# Swapping residues on a minibinder against the mannitol-specific phosphotransferase enzyme IIA component

Target, the mannitol-specific phosphotransferase enzyme IIA component from Bacillota: MNISNECTYFNLDSMQKMEAIKLAGEKLLENGFIEEAYIQSMLDKEKTDLTYIGNGIAIPHGLNDAKQYVKKSGIVLLHFPEGIDYDENKVFLMIGIAGKDDDHLEILQDIAIKLSEMDFVNSLLSSETKEEFITLFNS

Starting minibinder: SAERIRRLERAVERVAERAIAEEEEKTERSTRELKRAGKFRFNVLKILLSRGYSLETLFAALENFFRQLLERRAARRAQ

Computed backbone of the complex, before any changes:
Amino acid sequence: MNISNECTYFNLDSMQKMEAIKLAGEKLLENGFIEEAYIQSMLDKEKTDLTYIGNGIAIPHGLNDAKQYVKKSGIVLLHFPEGIDYDENKVFLMIGIAGKDDDHLEILQDIAIKLSEMDFVNSLLSSETKEEFITLFNS
Amino acid sequence: SAERIRRLERAVERVAERAIAEEEEKTERSTRELKRAGKFRFNVLKILLSRGYSLETLFAALENFFRQLLERRAARRAQ
């Protein structure tokens, strides 16, 4: 799984949890992955509390019944070097996900493999430039 | 369901235990890292379960992860 420059939002200022989720949705929309209605579904999904996965990482995504609003599968990366309050956790990397059916499996498996090692996550989050961040994420 | 979540959790724990047993150098740090990685994978797989993926599909995903781990370790030994 590779990330492009256009889908990477590096060195963002901290903001409220729901603002960050909405921003992730807006970037999915801007990059042509979703229709606008998917964004409200991402906000609604957060009410179930299944988007924080550990290691300072959250993966906001829409409810299953919003898949009709996904135009093509893709992700956006939001990097918060100071972190954002995410209930009882702090999130430094937010991955907004839009997946058509079976692509959710592939995307989430790649996340589980790539980001499960804390040493790698720490190196990624310590990147000083967007170019360094993207190079590490794609390594 | 609660039963399916418990079965998934046990499967993830078994893979983590096998990964620890296959370590060439067992340290407190490496064991802790493998357990944390297991928990991270469990959190991701719970999301897939909630989206309607079968336990069979998720168990296959765990097996693939374990195979990749063994391949990486074999590659390091060959160096």

All structures here are computer models, and every effect on binding is a prediction that has not been tested in the lab.

## The patch around target L105 and L108

The first mutant, T57M in binder helix 3, ranked far lower than the starting design, which served as the current lead. The threonine had rested against target L105, whereas the methionine only grazed it. A long, flexible side chain may fit poorly where a compact one sat, though so small a contact change hardly accounts for the drop.

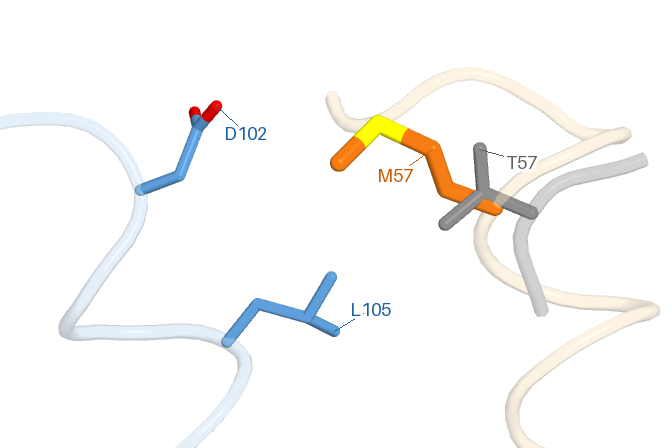
T57M near target D102 and L105, with the old side chain in gray, the new one in orange and target residues in blue. Here and below, any dashes link polar atoms that lie close in one sampled model; a bond that most other predictions lack is treated as absent in the text.

L48I, in binder helix 2, was also predicted to bind much worse. Both side chains lay against target L105 and L108, but the surroundings shifted. Despite some new contacts, binder R29 lost its salt bridge to target D119 and binder T57 left target L105. Isoleucine branches closer to the backbone than leucine, which may have altered how the helix settled.

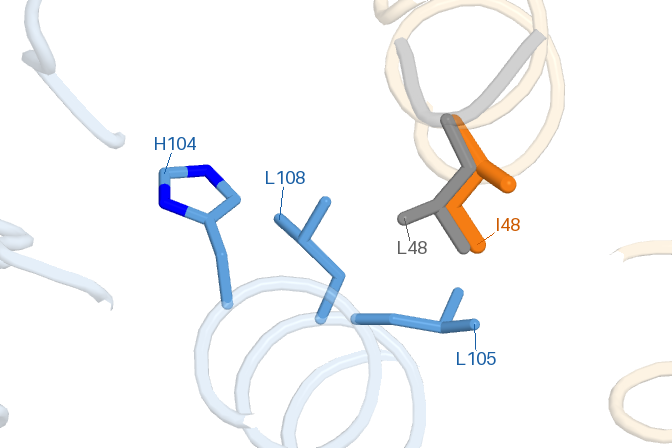
L48I beside target H104, L105 and L108.

Pairing L48K with F65Y in helix 3 gave a mutant that ranked far below the current lead. The lysine kept target L105 and formed a salt bridge with E106 and a hydrogen bond to Q109, but let go of L108. The tyrosine stayed on target I113 and added a hydrogen bond to S116. Meanwhile, binder V44 lost target L108 and A112. The polar gains may have been poor compensation for lost hydrophobic packing, although neither swap can be blamed individually.

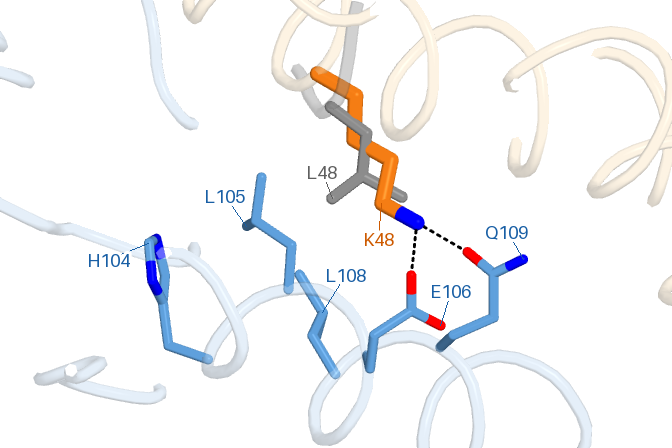
L48K among target H104, L105, E106, L108 and Q109.

## Helix 2 and the loop that follows it

With I47L in helix 2, the ranking was essentially unchanged, and the current lead stayed. Leucine retained target I59 and H61 while giving up L50 and L108. Binder S50 gained a hydrogen bond to target K45, and binder R51 lost one to target H104. This position seemed to accept either aliphatic shape.

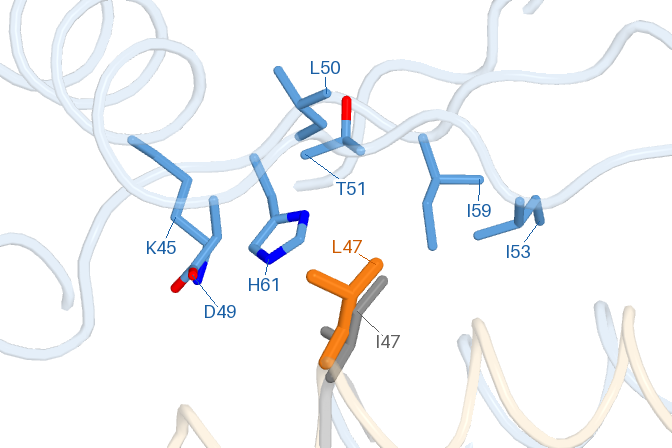
I47L with target L50, I59, H61 and neighboring residues.

Y53I, in the binder loop between helices 2 and 3, was predicted to bind far worse. The tyrosine had lain against target L105, and with isoleucine the binder could not be placed reliably on the target. There were thus no trustworthy new contacts to compare, but hydrophobicity alone appeared insufficient to replace the ring.

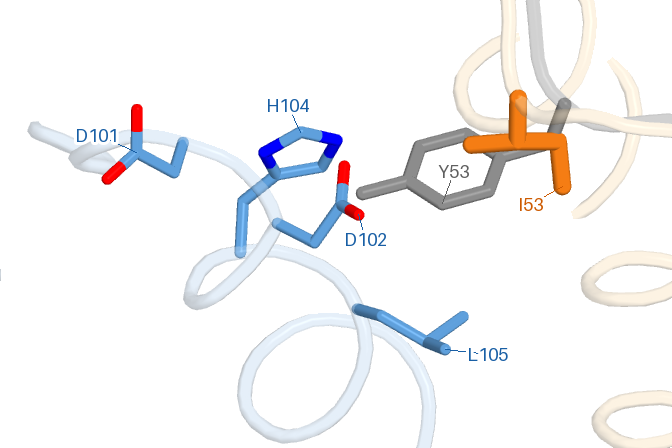
Y53I near target D101, D102, H104 and L105.

The helix 2 swap F40L ranked much lower than the current lead. The phenylalanine had filled a broad site formed by target I53, G54, N55 and I57 on the loop side and I111, A112, L115 and S116 on the other. Leucine reached only I53, N55, A112 and S116, probably leaving the site underfilled. A new salt bridge from binder R76 to target E117 did not rescue it.

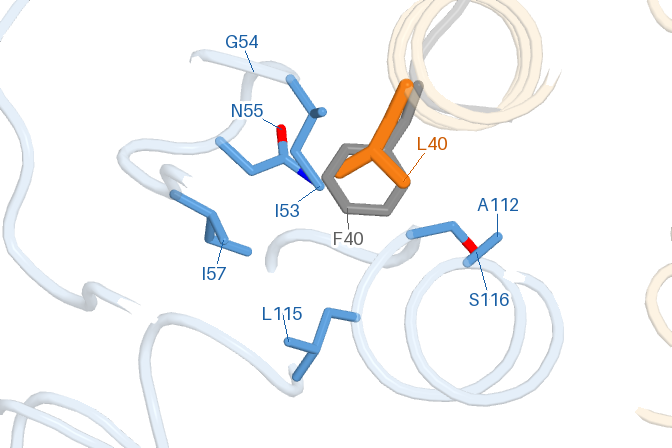
F40L between target I53, G54, N55 and I57 and target A112, L115 and S116.

A larger ring at the same position, F40W, was predicted to bind far worse too. Tryptophan kept all of phenylalanine's partners and added a hydrogen bond to the backbone of target A112, so the contacts do not explain the result. One possibility is that the site suited phenylalanine's size closely and took the extra bulk only with strain.

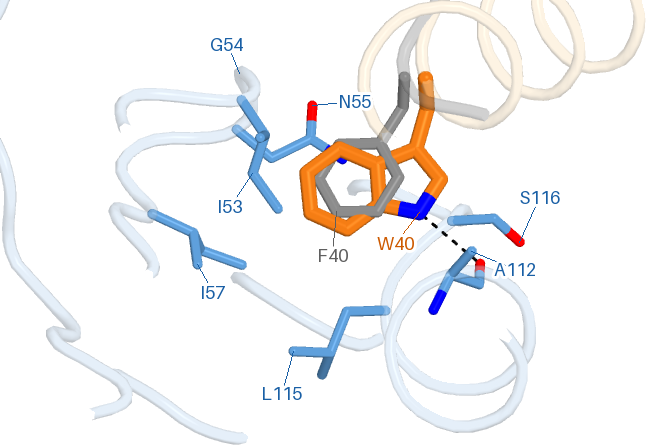
F40W amid target I53, G54, N55, I57, A112, L115 and S116.

N43D, one helical turn along, fell far down the ranking. The asparagine had leaned on target I53 and hydrogen-bonded to its backbone, while the mutant yielded no dependable model of the complex. Aspartate has nearly the same shape but lacks the amide's hydrogen-bond donor. It may have put an unpartnered charge against that backbone.

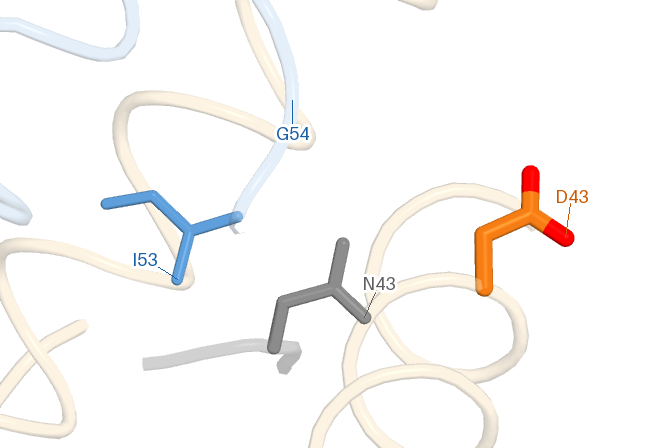
N43D, overlaid on the current lead's pose, beside target I53 and G54.

For A37H, also in helix 2, the prediction was much worse binding. Alanine had simply touched target S116. Histidine hydrogen-bonded to that serine's side chain and backbone and reached E117, but the salt bridge from binder R29 to target D119 disappeared, as did binder F40's contact with target I111. The ring may have wedged apart surfaces that alanine allowed to sit close.

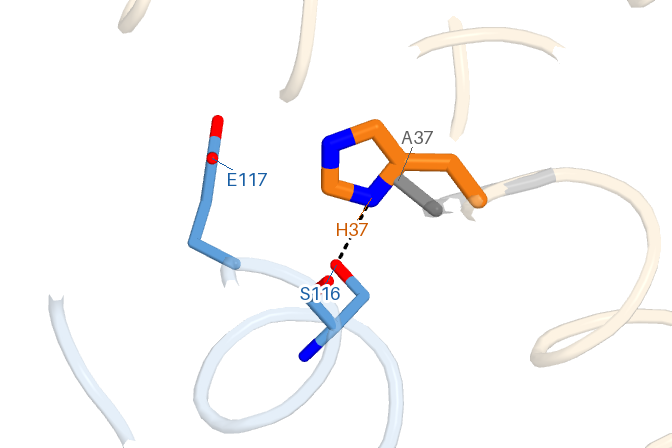
A37H next to target S116 and E117.

Back in the binder loop, Y53R ranked far lower. As with isoleucine, the binding arrangement became too uncertain to read contacts from. Acidic target residues D101 and D102 lay nearby, yet a positive charge was apparently no substitute for an aromatic ring against target L105.

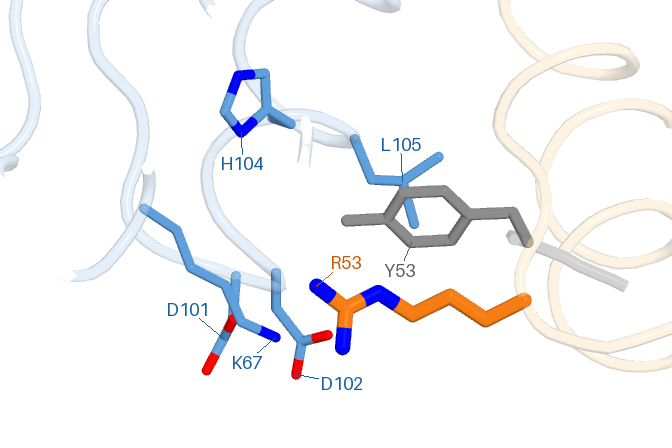
Y53R, overlaid on the current lead's pose, near target K67, D101, D102, H104 and L105.

V44I in helix 2 was predicted to bind about as well as the current lead and was not carried forward. Isoleucine preserved valine's contacts with target I53, L108 and A112 and extended to I111. This hydrophobic patch seemed to have room for an extra carbon without rewarding it.

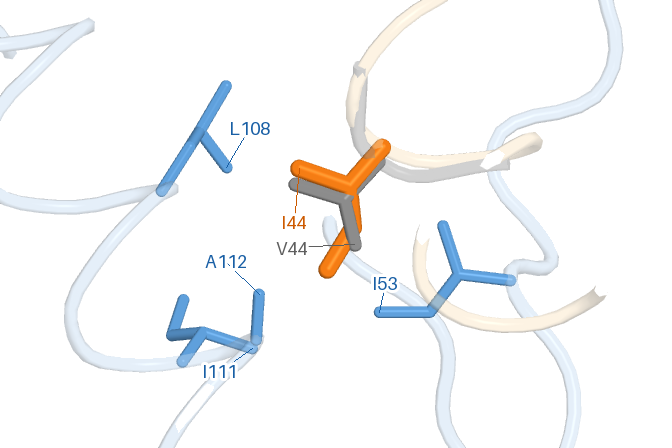
V44I against target I53, L108, I111 and A112.

E33Q, earlier in helix 2, ranked higher, and this mutant became the current lead. The glutamate had only brushed target M118, whereas glutamine formed a hydrogen bond with target D119. The swap probably removed repulsion between acidic side chains while supplying a hydrogen-bond donor of about the same reach.

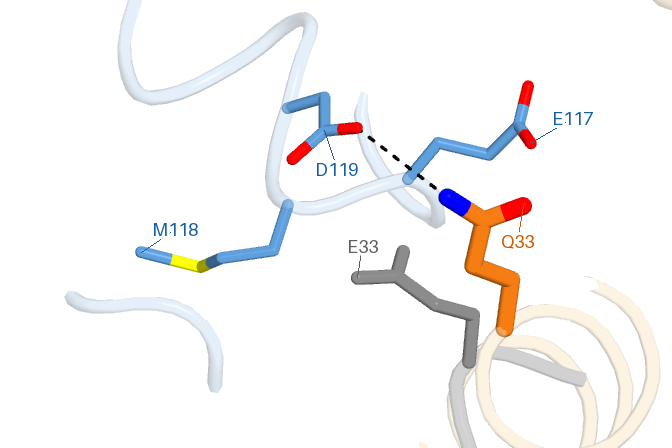
E33Q alongside target E117, M118 and D119.

On that background, the loop swap Y53F was predicted to bind worse. In the current lead, the tyrosine both covered target L105 and hydrogen-bonded to the backbone of target D102. Phenylalanine kept only the packing, and binder R51 also lost its backbone hydrogen bond to target N64. The ring appeared to do much of the work, with the hydroxyl helping in this setting.

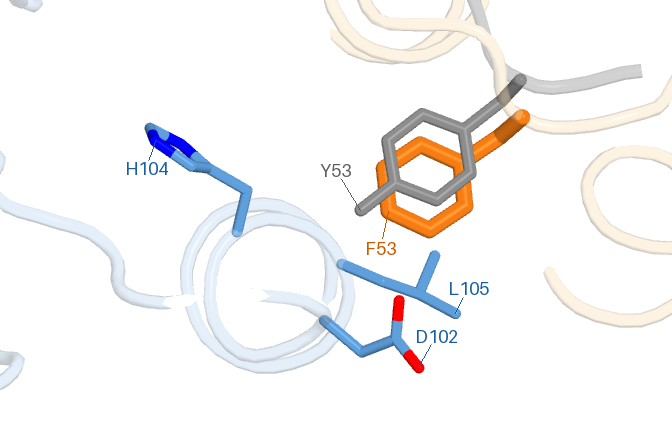
Y53F by target D102, H104 and L105.

The next mutant combined R41Y in helix 2 with N64Q in helix 3. It ranked higher and took over as the current lead, retaining E33Q. Like the arginine before it, Y41 hydrogen-bonded to target Q109 and packed against Q109 and A112. Binder residue 64 barely reached target Q109 in either form.

Elsewhere, binder Y53 gained a hydrogen bond to the backbone of target L105, and binder R72 picked up target K114 and the backbone of S139. Binder A37 eased off target S116, and binder I47 left target H61. A stiffer side chain at 41 might have helped seat the helices, but the local contacts offered no clear explanation and the credit belongs to the pair.

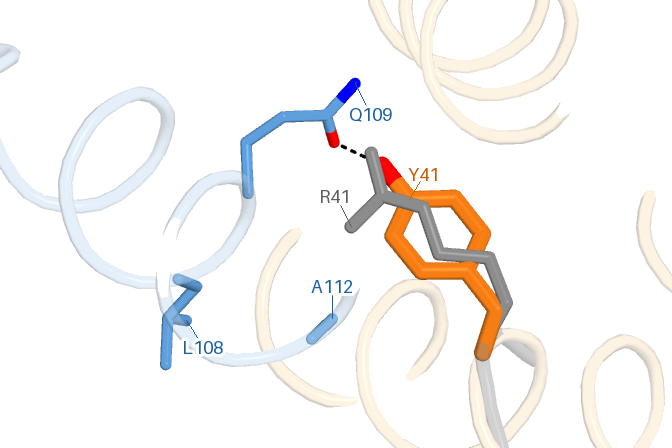
R41Y facing target L108, Q109 and A112.

## Where helices 2 and 3 meet target A112 through D119

F40Y in helix 2 together with R72E in helix 3 ranked below the current lead. Tyrosine hydrogen-bonded to the backbone of target A112 but lost G54, I57 and L115. Glutamate barely met target I113, giving up the arginine's packing there and on K114, along with its hydrogen bond to the S139 backbone. The bond from binder Q33 to target D119 also went. Either swap could have been responsible, though the result was consistent with a site shaped for phenylalanine.

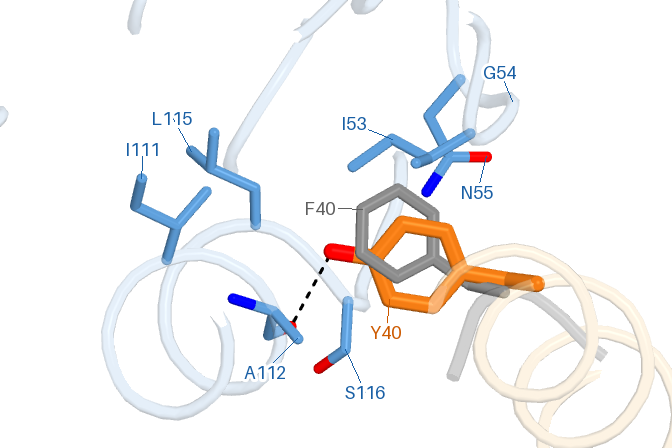
F40Y surrounded by target I53, G54, N55, I111, A112, L115 and S116.

The helix 3 swap L69V made no real difference to predicted binding, so the current lead was kept. Leucine had packed against target E117, while the shorter valine only skimmed I113, S116 and E117. Binder R72 also lost target K114 and S139, suggesting that these peripheral contacts contributed little.

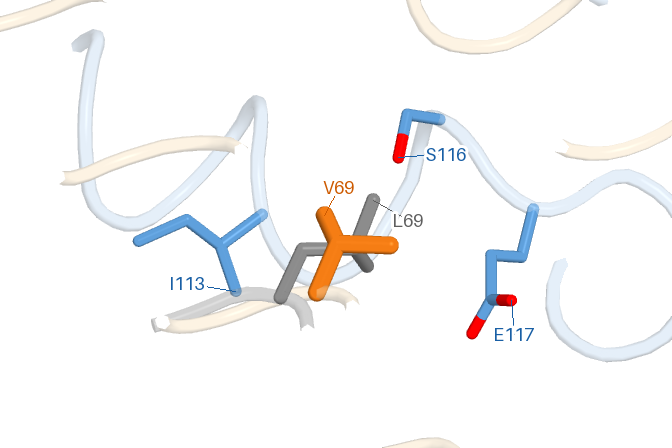
L69V near target I113, S116 and E117.

A turn farther along helix 3, R73I was predicted to bind worse. The arginine had lain along target E117 and formed a salt bridge with it, whereas isoleucine made no consistent contact. Binder R72 took over the salt bridge, but binder Q33 lost target D119 and binder R36 lost target N55 and M118. A long, positive side chain at 73 may have helped hold this whole edge in place.

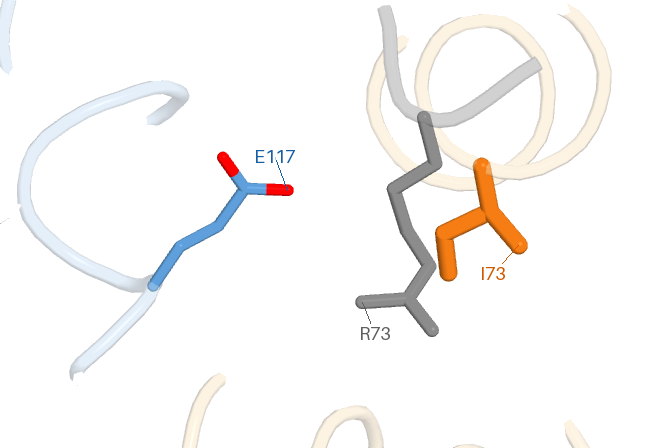
R73I opposite target E117.

## The middle of helix 2 and the loop

A mutant carrying A37H and V44W, both in helix 2, ranked far lower than the current lead. Histidine pressed against target S116 and E117, where alanine had hardly touched S116. Tryptophan added target I59 and A112 to valine's I53 and L108. However, binder Q33 and R36 lost their links to target D119, N55 and M118, as though the added bulk had tilted the helix. Since A37H had already ranked far lower alone, this said little about V44W itself.

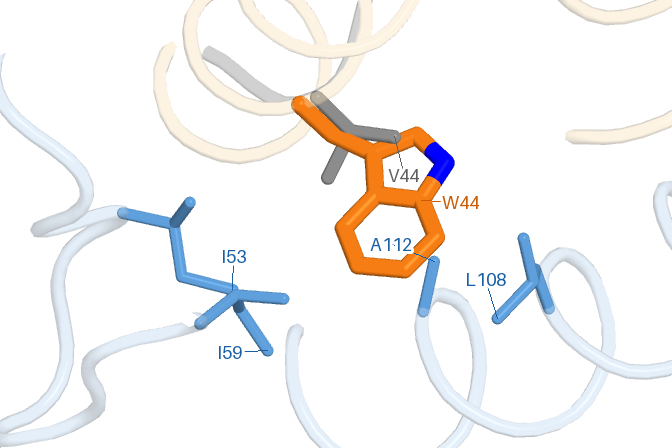
V44W among target I53, I59, L108 and A112.

Combining R36N in helix 2 with the loop swap Y53F left the ranking about level, and neither swap was adopted. Asparagine kept the arginine's hydrogen bond to target N55 but not its contact with M118. Phenylalanine packed against target D102 and L105 without tyrosine's hydrogen bonds to their backbones. Y53F alone had ranked lower earlier, so either R36N offset it or the hydroxyl mattered less in this background.

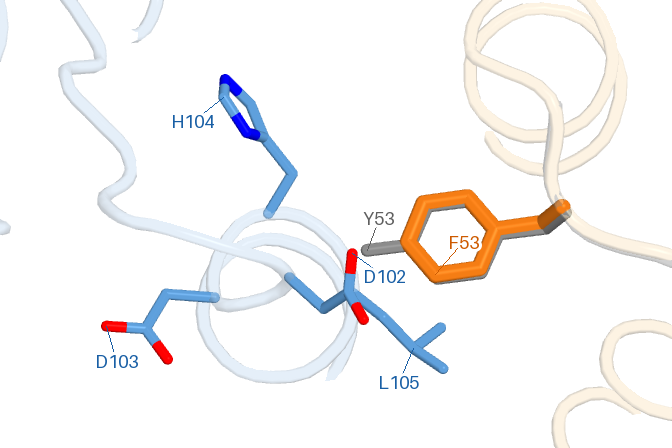
Y53F adjacent to target D102, D103, H104 and L105.

## The complete interface

The best design overall carried E33Q, R41Y and N64Q. It was predicted to bind far better than the starting minibinder, and its interface was modeled with confidence.

Final sequence: SAERIRRLERAVERVAERAIAEEEEKTERSTRQLKRAGKFYFNVLKILLSRGYSLETLFAALEQFFRQLLERRAARRAQ

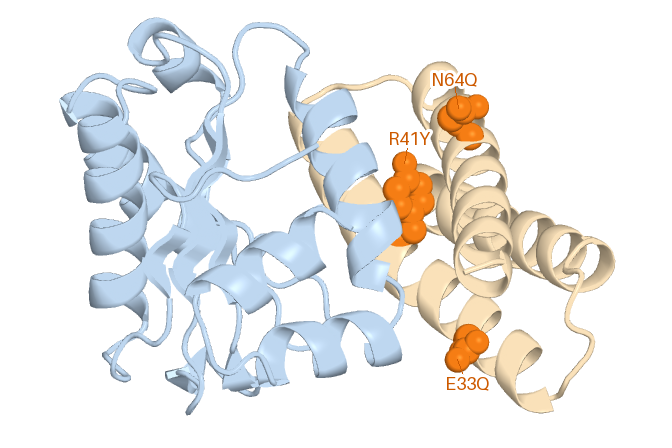
The whole final complex, with the target in pale blue, the binder in pale orange and the side chains that differ from the start as orange spheres.

The predictions favor a closely fitted hydrophobic core on binder helix 2. Position 40 needs phenylalanine between target I53 and L115, and position 48 does best with leucine against target L105 and L108. Positions 44 and 47 are more forgiving, taking valine or isoleucine and isoleucine or leucine, respectively. Binder 53 needs an aromatic ring on target L105, with tyrosine the safer choice.

Around that core, the models favor asparagine at binder 43 for the backbone of target I53, glutamine at 33 for target D119, and arginine at 73 for target E117. Y41 and Q64 are supported as a pair. Binder R29 on target D119 and binder R51 on target G62, N64 and H104 also belong to the final interface, though neither was swapped.

The predictions argue against bulk at binder 37 or 57, a negative charge at 33 or 43, and giving up core packing for polar bonds. Extra contacts at a swapped residue are no guarantee, since several mutants gained them and still ranked far lower.